# Mutations in a minibinder against a LAGLIDADG homing endonuclease

The target is a homing endonuclease LAGLIDADG domain-containing protein from Bacteria candidate phyla, possibly a single domain of it.

Target sequence: MGSQQNKDSFYAYVAGFLDGDGCIAIRFEKSKTCRLGFRARVRISFTQHKQKREVLDYLCKTIGSGVVSEYQHNNMAEYTIYDQVIIEQLLNGLEPYLIVKADHLSFAKKLIVLKRTGYSSDSLKEMHNLFKEIRSLNNYPKTILLDPVTTDNKGTRYSGT

Starting binder sequence: PSEEEAEQLLYEILWFLDEVEDGRDLAAIRERVISALSAFPDPDVREVARRIRENPDISRQELIKFLDEAGDTLTDLMSQ

Predicted starting complex, target first:
């Protein structure tokens, strides 16, 4: 267990990076283990030009989860986190420091809580309302205009930047 | 319609919304939406399907609006 100040410094750094070059995305994925045949998942990602990939490798090593990939078409690298337990811990630590994507963080945390209560009529209604709210945040983001959906990580489209 | 049928269709609507906003093939999504909504035994949901069918050149924003309308209808049904 590190000191709280060391954790706070790390989260402040990551929050600045996420606000500038990151994405909080909500995805629906097919799943045979879910009662209704698919599940909602939160993803967190960070991008950099591949010449600066080492910062992404540092984040991946320090967080201890996720994958760093390179894309040939635009010379970008991307670090993506998939583990929902790690994502929840990261979101909790980032919350005090995240500025630009604070609303996306709030909606992602709401989704994680809803998934724990199971898929019911009440939770489905709340997921539908949450989807509408996230869409409202993303309707005119610069990220959609600057981030080609078909050539990069699709997750970046839902959270905007 | 049973509550389980309404829940399943609402899940499908969330899937369709994700696909529409992900920039996927709009014409293919439209056909799948029409099929799913038309099969559901509720006149208000089927009316949404009919309005989508009448709009062969539907935009992404228009399809999202219809999907939200169907989702709201299902939410009301599950509240009864």
């Amino acid at each position: 267990m590190g000191s709280q100040q060391n954790k706070d410094s790390f989260y402040a750094y990551v929050a600045g990076f996420l606000d500038g070059d990151g994405c909080i995305a909500i995805r629906f994925e097919k799943s045979k283990t879910c009662r209704l045949g698919f599940r909602a998942r939160v993803r967190i990602s960070f991008t950099q030009h591949k010449q600066k990939r080492e910062v992404l490798d540092y984040l991946c090593k320090t967080i201890g989860s996720g994958v760093v990939s390179e894309y040939q078409h635009n010379n970008m690298a991307e670090y993506t986190i998939y583990d929902q337990v790690i994502i929840e811990q990261l979101l909790n630590g980032l919350e005090p420091y995240l500025i630009v994507k604070a609303d996306h963080l709030s909606f992602a945390k709401k989704l994680i809580v809803l998934k724990r209560t199971g898929y019911s009529s009440d939770s489905l209604k709340e997921m539908h309302n949450l989807f509408k709210e996230i869409r409202s945040l993303n309707n005119y983001p610069k990220t959609i205009l600057l981030d080609p959906v078909t050539t990069d990580n699709k997750g970046t489209r839902y959270s905007g930047t | 319609p049973s509550e389980e049928e309404a829940e399943q269709l609402l899940y499908e609507i969330l899937w369709f919304l994700d696909e529409v906003e992900d920039g996927r093939d709009l014409a293919a999504i439209r056909e799948r939406v029409i099929s799913a909504l038309s099969a559901f035994p509720d006149p208000d949901v089927r009316e949404v399907a009919r309005r989508i069918r009448e709009n062969p050149d539907i935009s992404r924003q228009e399809l999202i609006k219809f999907l939200d309308e169907a989702g709201d209808t299902l939410t009301d049904l599950m509240s009864q």

All structures and binding outcomes here are computed predictions, with no experimental measurement behind them.

1. Predicted affinity after mutating Asp18 to Gln, in helix 1 of the binder, stands above that of the starting sequence. Asp18 only lies against target Phe28. Gln18 keeps that contact, adds packing against target Arg27 and hydrogen bonds to the Phe28 backbone. The longer, neutral amide probably suits this target strand because it can both reach the main chain and donate a hydrogen bond. This design becomes the parent sequence, on which further mutations are made.

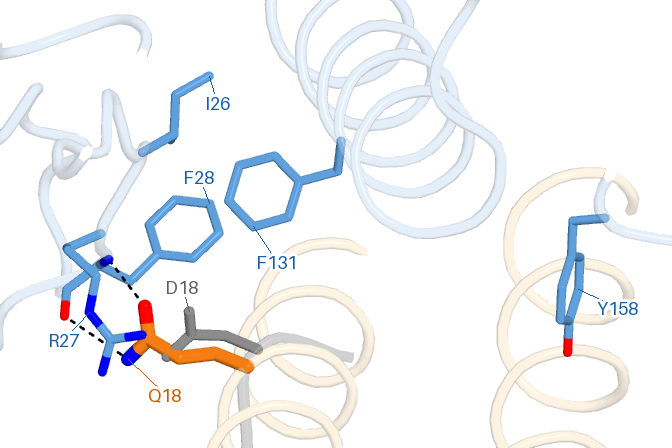
Asp18 to Gln beside target Arg27, Phe28 and Phe131, with the old side chain in gray, the new one in orange and target residues in blue. The close-ups each come from a single predicted structure, whose polar contacts are dashed; the text follows the consensus of the predictions, so the two can differ.

2. For Glu3 to Arg in helix 1 with Ile64 to Met in helix 4, predicted binding moves in neither direction. Arg3 hydrogen bonds to target Ser121 as Glu3 does, and Met64 takes over the packing of Ile64 against target Arg135. A serine hydroxyl can pair with a side chain of either charge, which may explain why the reversal is tolerated. Neither mutation is kept.

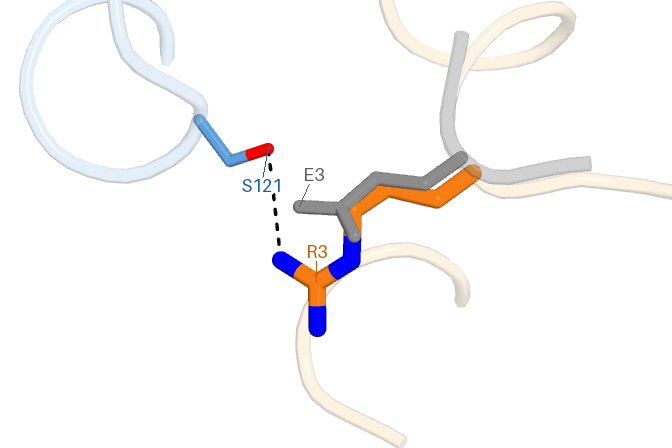
Glu3 to Arg beside target Ser121.

3. Leu17 to Ile, Glu21 to Ala and Gln61 to Phe leave modelled target engagement comparable to that of the parent sequence. In helix 1, Ile17 rests against target Arg135, which Leu17 only grazes, while Ala21 gives up the salt bridge to that arginine. Position 61, in helix 4, makes no stable contact with either side chain. A hydrogen bond to target His128 passes from binder Asp68 to Asp72. Gains and losses may cancel, and the parent sequence is unchanged.

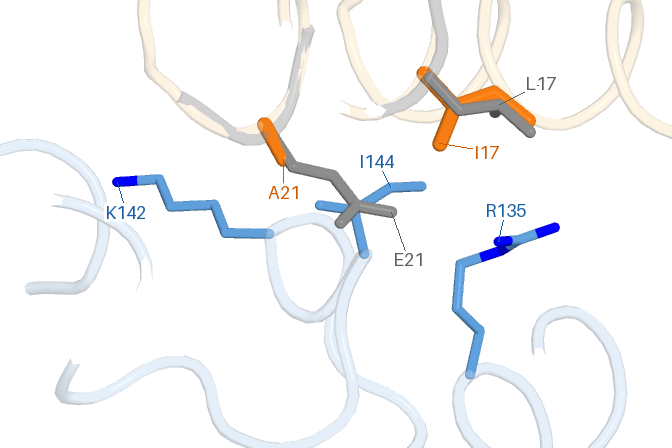
Glu21 to Ala and Leu17 to Ile near target Arg135, Lys142 and Ile144, with the old binder overlaid on the new pose.

4. Predicted affinity after Gln8 to Tyr, Leu17 to Ser and Thr75 to Trp falls below that of the parent sequence. Tyr8, in helix 1, remains at the fringe of target Leu36, and Ser17 lies against target Phe131. Trp75, in helix 4, packs against target Lys125 as the threonine does. Binder Asp68 loses its hydrogen bond to target His128, but that also happens in design 3 without a net penalty, so the contacts do not clearly explain the decline. All three mutations are discarded.

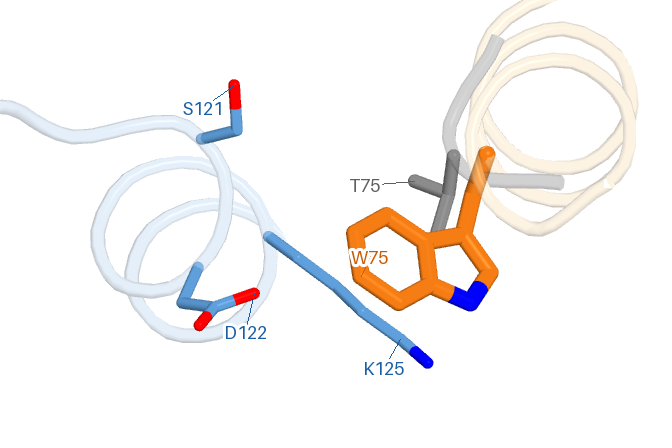
Thr75 to Trp beside target Ser121, Asp122 and Lys125.

5. With Gln61 to Asn and Asp68 to Glu, both in helix 4, predicted binding moves upward. Position 61 still has no stable target contact. Glu68 retains the salt bridge to target Arg135 and the packing against target Lys132, while binder Asp72 replaces it as the hydrogen-bond partner of target His128. Binder Leu17 also takes over from Ile64 in packing against Arg135. The longer acid may fit this basic patch more comfortably, although it is not tested alone. Both mutations enter the parent sequence.

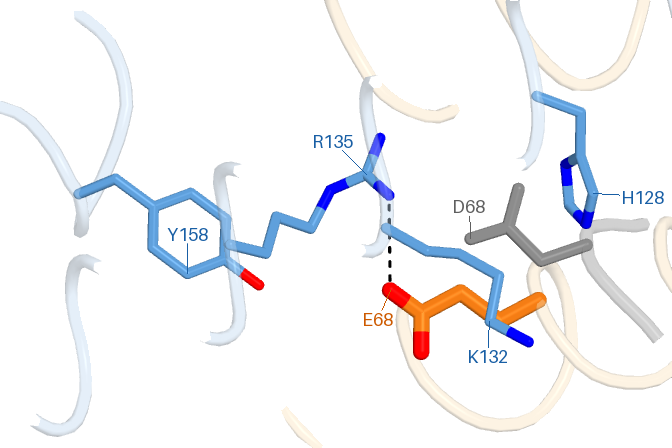
Asp68 to Glu among target His128, Lys132 and Arg135.

6. The modelled effect of Ile64 to Gly and Lys65 to Asp, neighbors in helix 4, is engagement similar to that of the parent sequence. Position 64 is marginal to target Arg135 before and after. Lys65 has no stable partner, whereas Asp65 forms a salt bridge with Arg135. That arginine already pairs with binder Glu21 and Glu68, so a third acid may add little, and glycine tends to destabilize a helix. The pair is not retained.

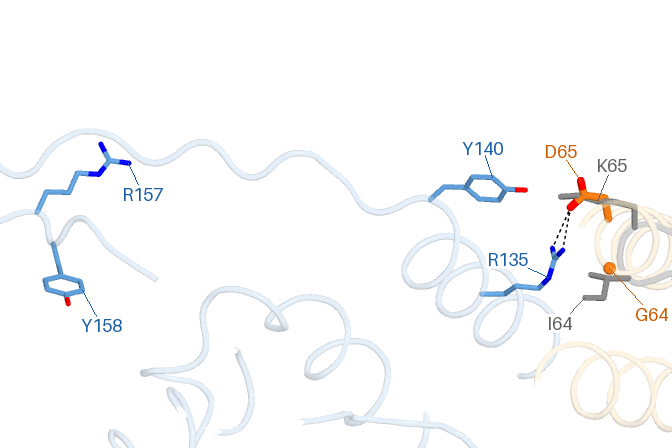
Lys65 to Asp and Ile64 to Gly near target Arg135, Tyr140, Arg157 and Tyr158.

7. Predicted affinity after Leu17 to Phe and Asn61 to Gln stands level with that of the parent sequence. Phe17 lies against target Arg135 as the leucine does, Gln61 just brushes target Asn139, and binder Leu14 gains contact with target Phe131. The aromatic ring appears to be accommodated without offering more than leucine. Restoring Gln61 has no evident cost, which hints that Glu68 matters more in design 5. The parent sequence stays.

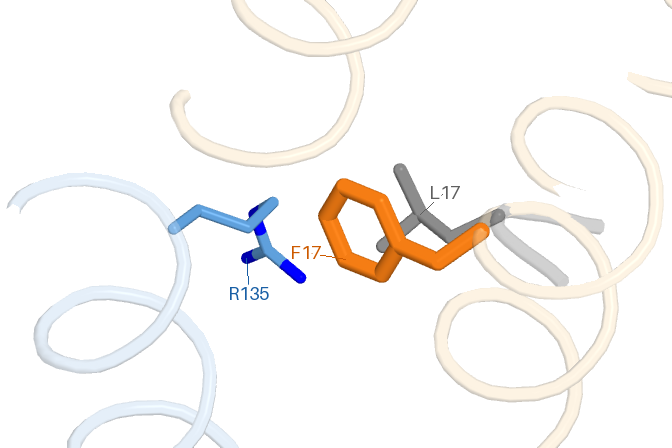
Leu17 to Phe beside target Arg135.

8. For Met78 to Leu, near the end of helix 4, predicted binding shows no clear shift. Met78 packs against target Ser121 and Lys125 and hydrogen bonds to Lys125 through its backbone. Leu78 keeps only the Lys125 packing, which suggests that the lost contacts contribute little. The mutation is not adopted here.

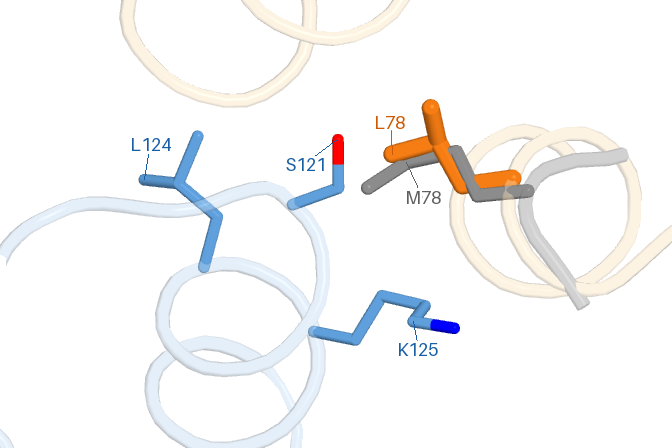
Met78 to Leu beside target Ser121, Leu124 and Lys125.

9. Glu3 to Lys and Glu12 to Ala, both in helix 1, give modelled engagement comparable to that of the parent sequence. Lys3 loses the hydrogen bond to target Ser121 and barely reaches it, while neither side chain at position 12 holds a target contact. As in design 2, the charge at position 3 seems unimportant, and its hydrogen bond also looks dispensable. Neither mutation is carried forward.

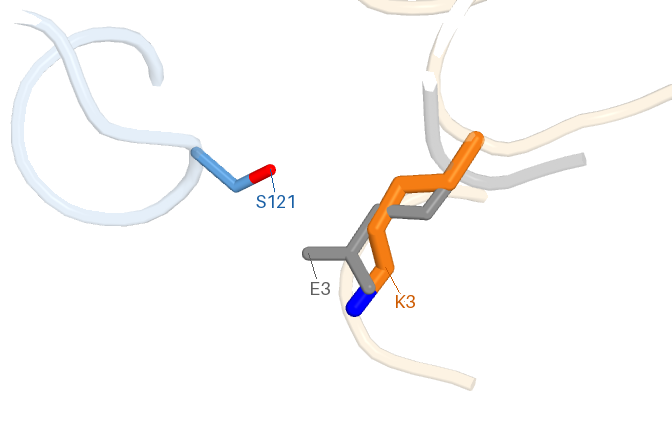
Glu3 to Lys beside target Ser121.

10. Predicted affinity after Tyr11 to Trp, Gly71 to Thr and Asp76 to Glu stands far above that of the parent sequence. In helix 1, Tyr11 contacts target Leu36, Phe38, Tyr119 and Leu124, and Trp11 extends this set to Phe28, Arg39 and Ala40. In helix 4, Gly71 scarcely meets target His128, whereas Thr71 packs against it and forms a hydrogen bond. Position 76 has no stable contact in either form. Broader hydrophobic burial and a hydroxyl partner for the histidine are both plausible causes, and this design cannot separate them. All three mutations join the parent sequence.

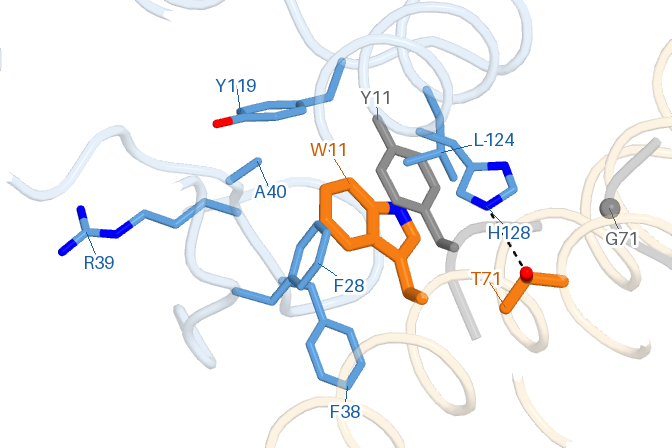
Tyr11 to Trp and Gly71 to Thr with target Phe28, Phe38, Tyr119, Leu124 and His128.

11. With Trp11 to Val and Met78 to Leu, the direction of predicted binding is upward. Val11 keeps only target Phe28, Leu36 and Phe38 from the tryptophan's contacts, and Leu78 keeps target Ser121 but leaves Lys125. Meanwhile, binder Glu7 gains hydrogen bonds to the side chain and backbone of Ser121, and binder Gln18 reaches target Phe131. The smaller side chain at position 11 may let helix 1 seat more favorably. The neutral result for Leu78 in design 8 points toward the valine, though that test uses an earlier parent sequence. Both mutations are kept.

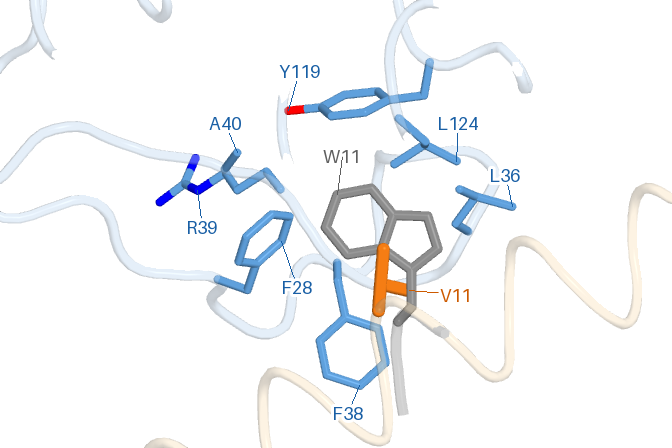
Trp11 to Val among target Phe28, Leu36, Phe38, Tyr119 and Leu124.

12. Glu7 to Pro and Leu14 to Phe, both in helix 1, sharply reduce modelled engagement relative to the parent sequence. Glu7 forms a salt bridge with target Arg35, hydrogen bonds to target Ser121 and packs against target Leu36 and Leu124. Pro7 retains only the Leu36 contact, and proline can also distort a helix. Phe14 touches the same target residues as Leu14: Phe28, His128 and Phe131. The lost polar network is the likelier cause, but crowding by the ring cannot be excluded. Both mutations are dropped.

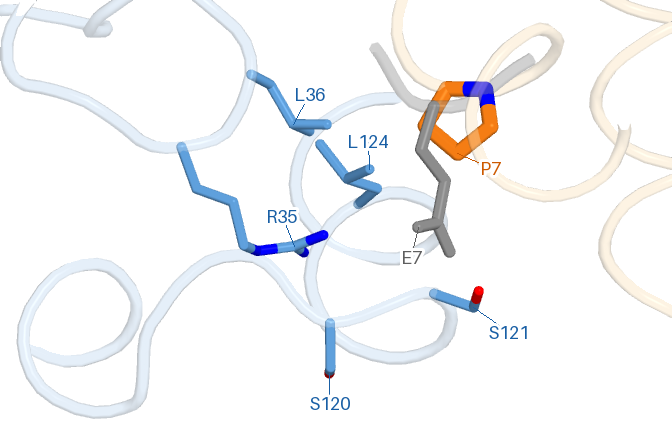
Glu7 to Pro beside target Arg35, Leu36, Ser121 and Leu124.

13. Predicted affinity after Glu21 to Val, in helix 1, stands below that of the parent sequence. The salt bridge to target Arg135 gives way to simple packing, the pose shifts, and binder Leu14 loses contact with target Phe131. Ala21 also lacks the bridge in design 3, with no net penalty, so charge may not be the whole explanation. Valine's branched shape or the different surrounding mutations could contribute. Glu21 is retained.

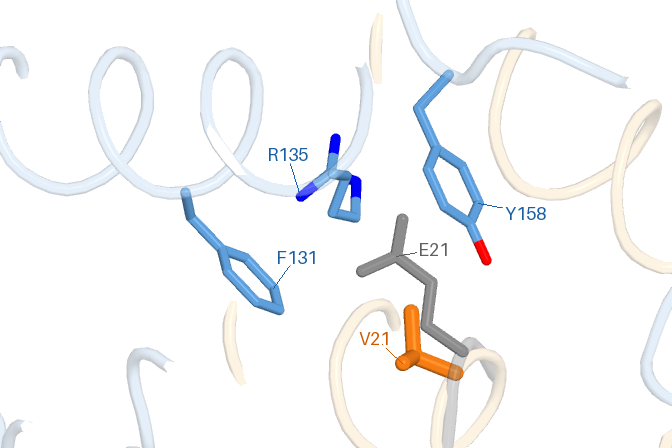
Glu21 to Val near target Phe131 and Arg135, with the old binder overlaid on the new pose.

14. For Asp72 to Glu with Leu78 to Phe, both in helix 4, predicted binding moves steeply downward. Asp72 forms a salt bridge with target Lys132 and Leu78 rests on target Ser121, but neither replacement holds a stable target contact. Binder Leu14 and Gln18 also lose target Phe131, so the disturbance extends to helix 1. The longer acid may miss the lysine, or the ring may fit poorly at the helix end, and the two effects are not separable. The parent sequence is unchanged.

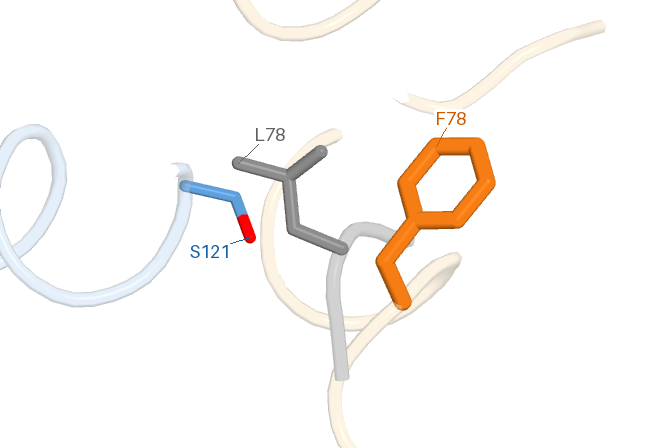
Leu78 to Phe near target Ser121, with the old binder overlaid on the new pose.

15. The modelled effect of Leu14 to Ser, in helix 1, is greatly reduced engagement relative to the parent sequence. Leu14 sits among target Phe28, His128 and Phe131, and with serine in its place the binder cannot be reliably positioned on the target. A small polar side chain presumably leaves this cluster of rings without its hydrophobic partner. Leu14 stays.

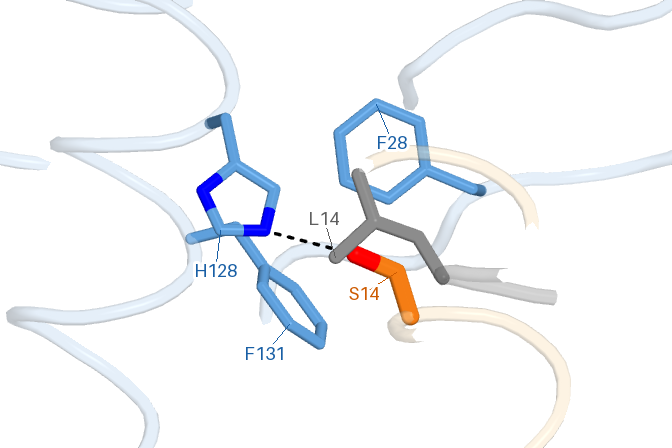
Leu14 to Ser with target Phe28, His128 and Phe131.

Design 11 is the best overall, with a confidently modelled interface and predicted binding far better than that of the starting sequence. It carries Tyr11 to Val, Asp18 to Gln, Gln61 to Asn, Asp68 to Glu, Gly71 to Thr, Asp76 to Glu and Met78 to Leu.

Final binder sequence: PSEEEAEQLLVEILWFLQEVEDGRDLAAIRERVISALSAFPDPDVREVARRIRENPDISRNELIKFLEEATDTLTELLSQ

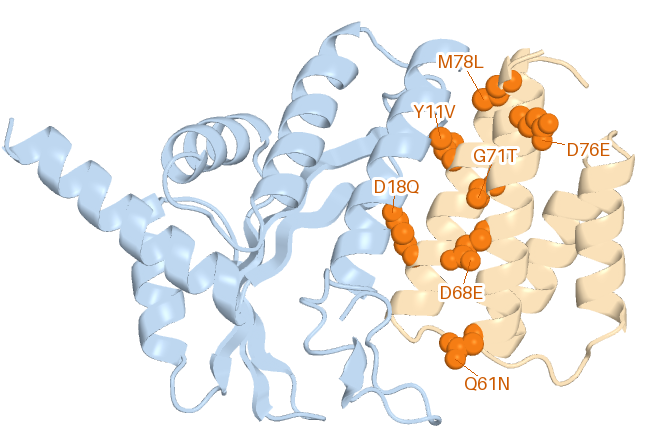
The final complex, with the target in pale blue, the binder in pale orange and side chains that differ from the start as orange spheres.

The predictions favor a hydrophobic center on binder helix 1, with Leu14 against target Phe28, His128 and Phe131, and Trp15 against target Lys30 and Phe38. Position 11 suits a nonpolar side chain facing target Phe28, Leu36 and Phe38, and one as compact as valine suffices. Around this center, they favor Gln18 for the backbone of target Phe28, Thr71 for target His128, and acids facing the target's basic residues: Glu7 for Arg35 (and for hydrogen bonds to Ser121), Asp22 for Arg27, Glu21 and Glu68 for Arg135, and Asp72 for Lys132. Binder positions 3, 12, 61 and 64 appear tolerant, and a further acid near target Arg135 shows no evident benefit. The predictions argue against serine at 14 and valine at 21, and against the combinations of Pro7 with Phe14, Glu72 with Phe78, and Tyr8 with Ser17 and Trp75.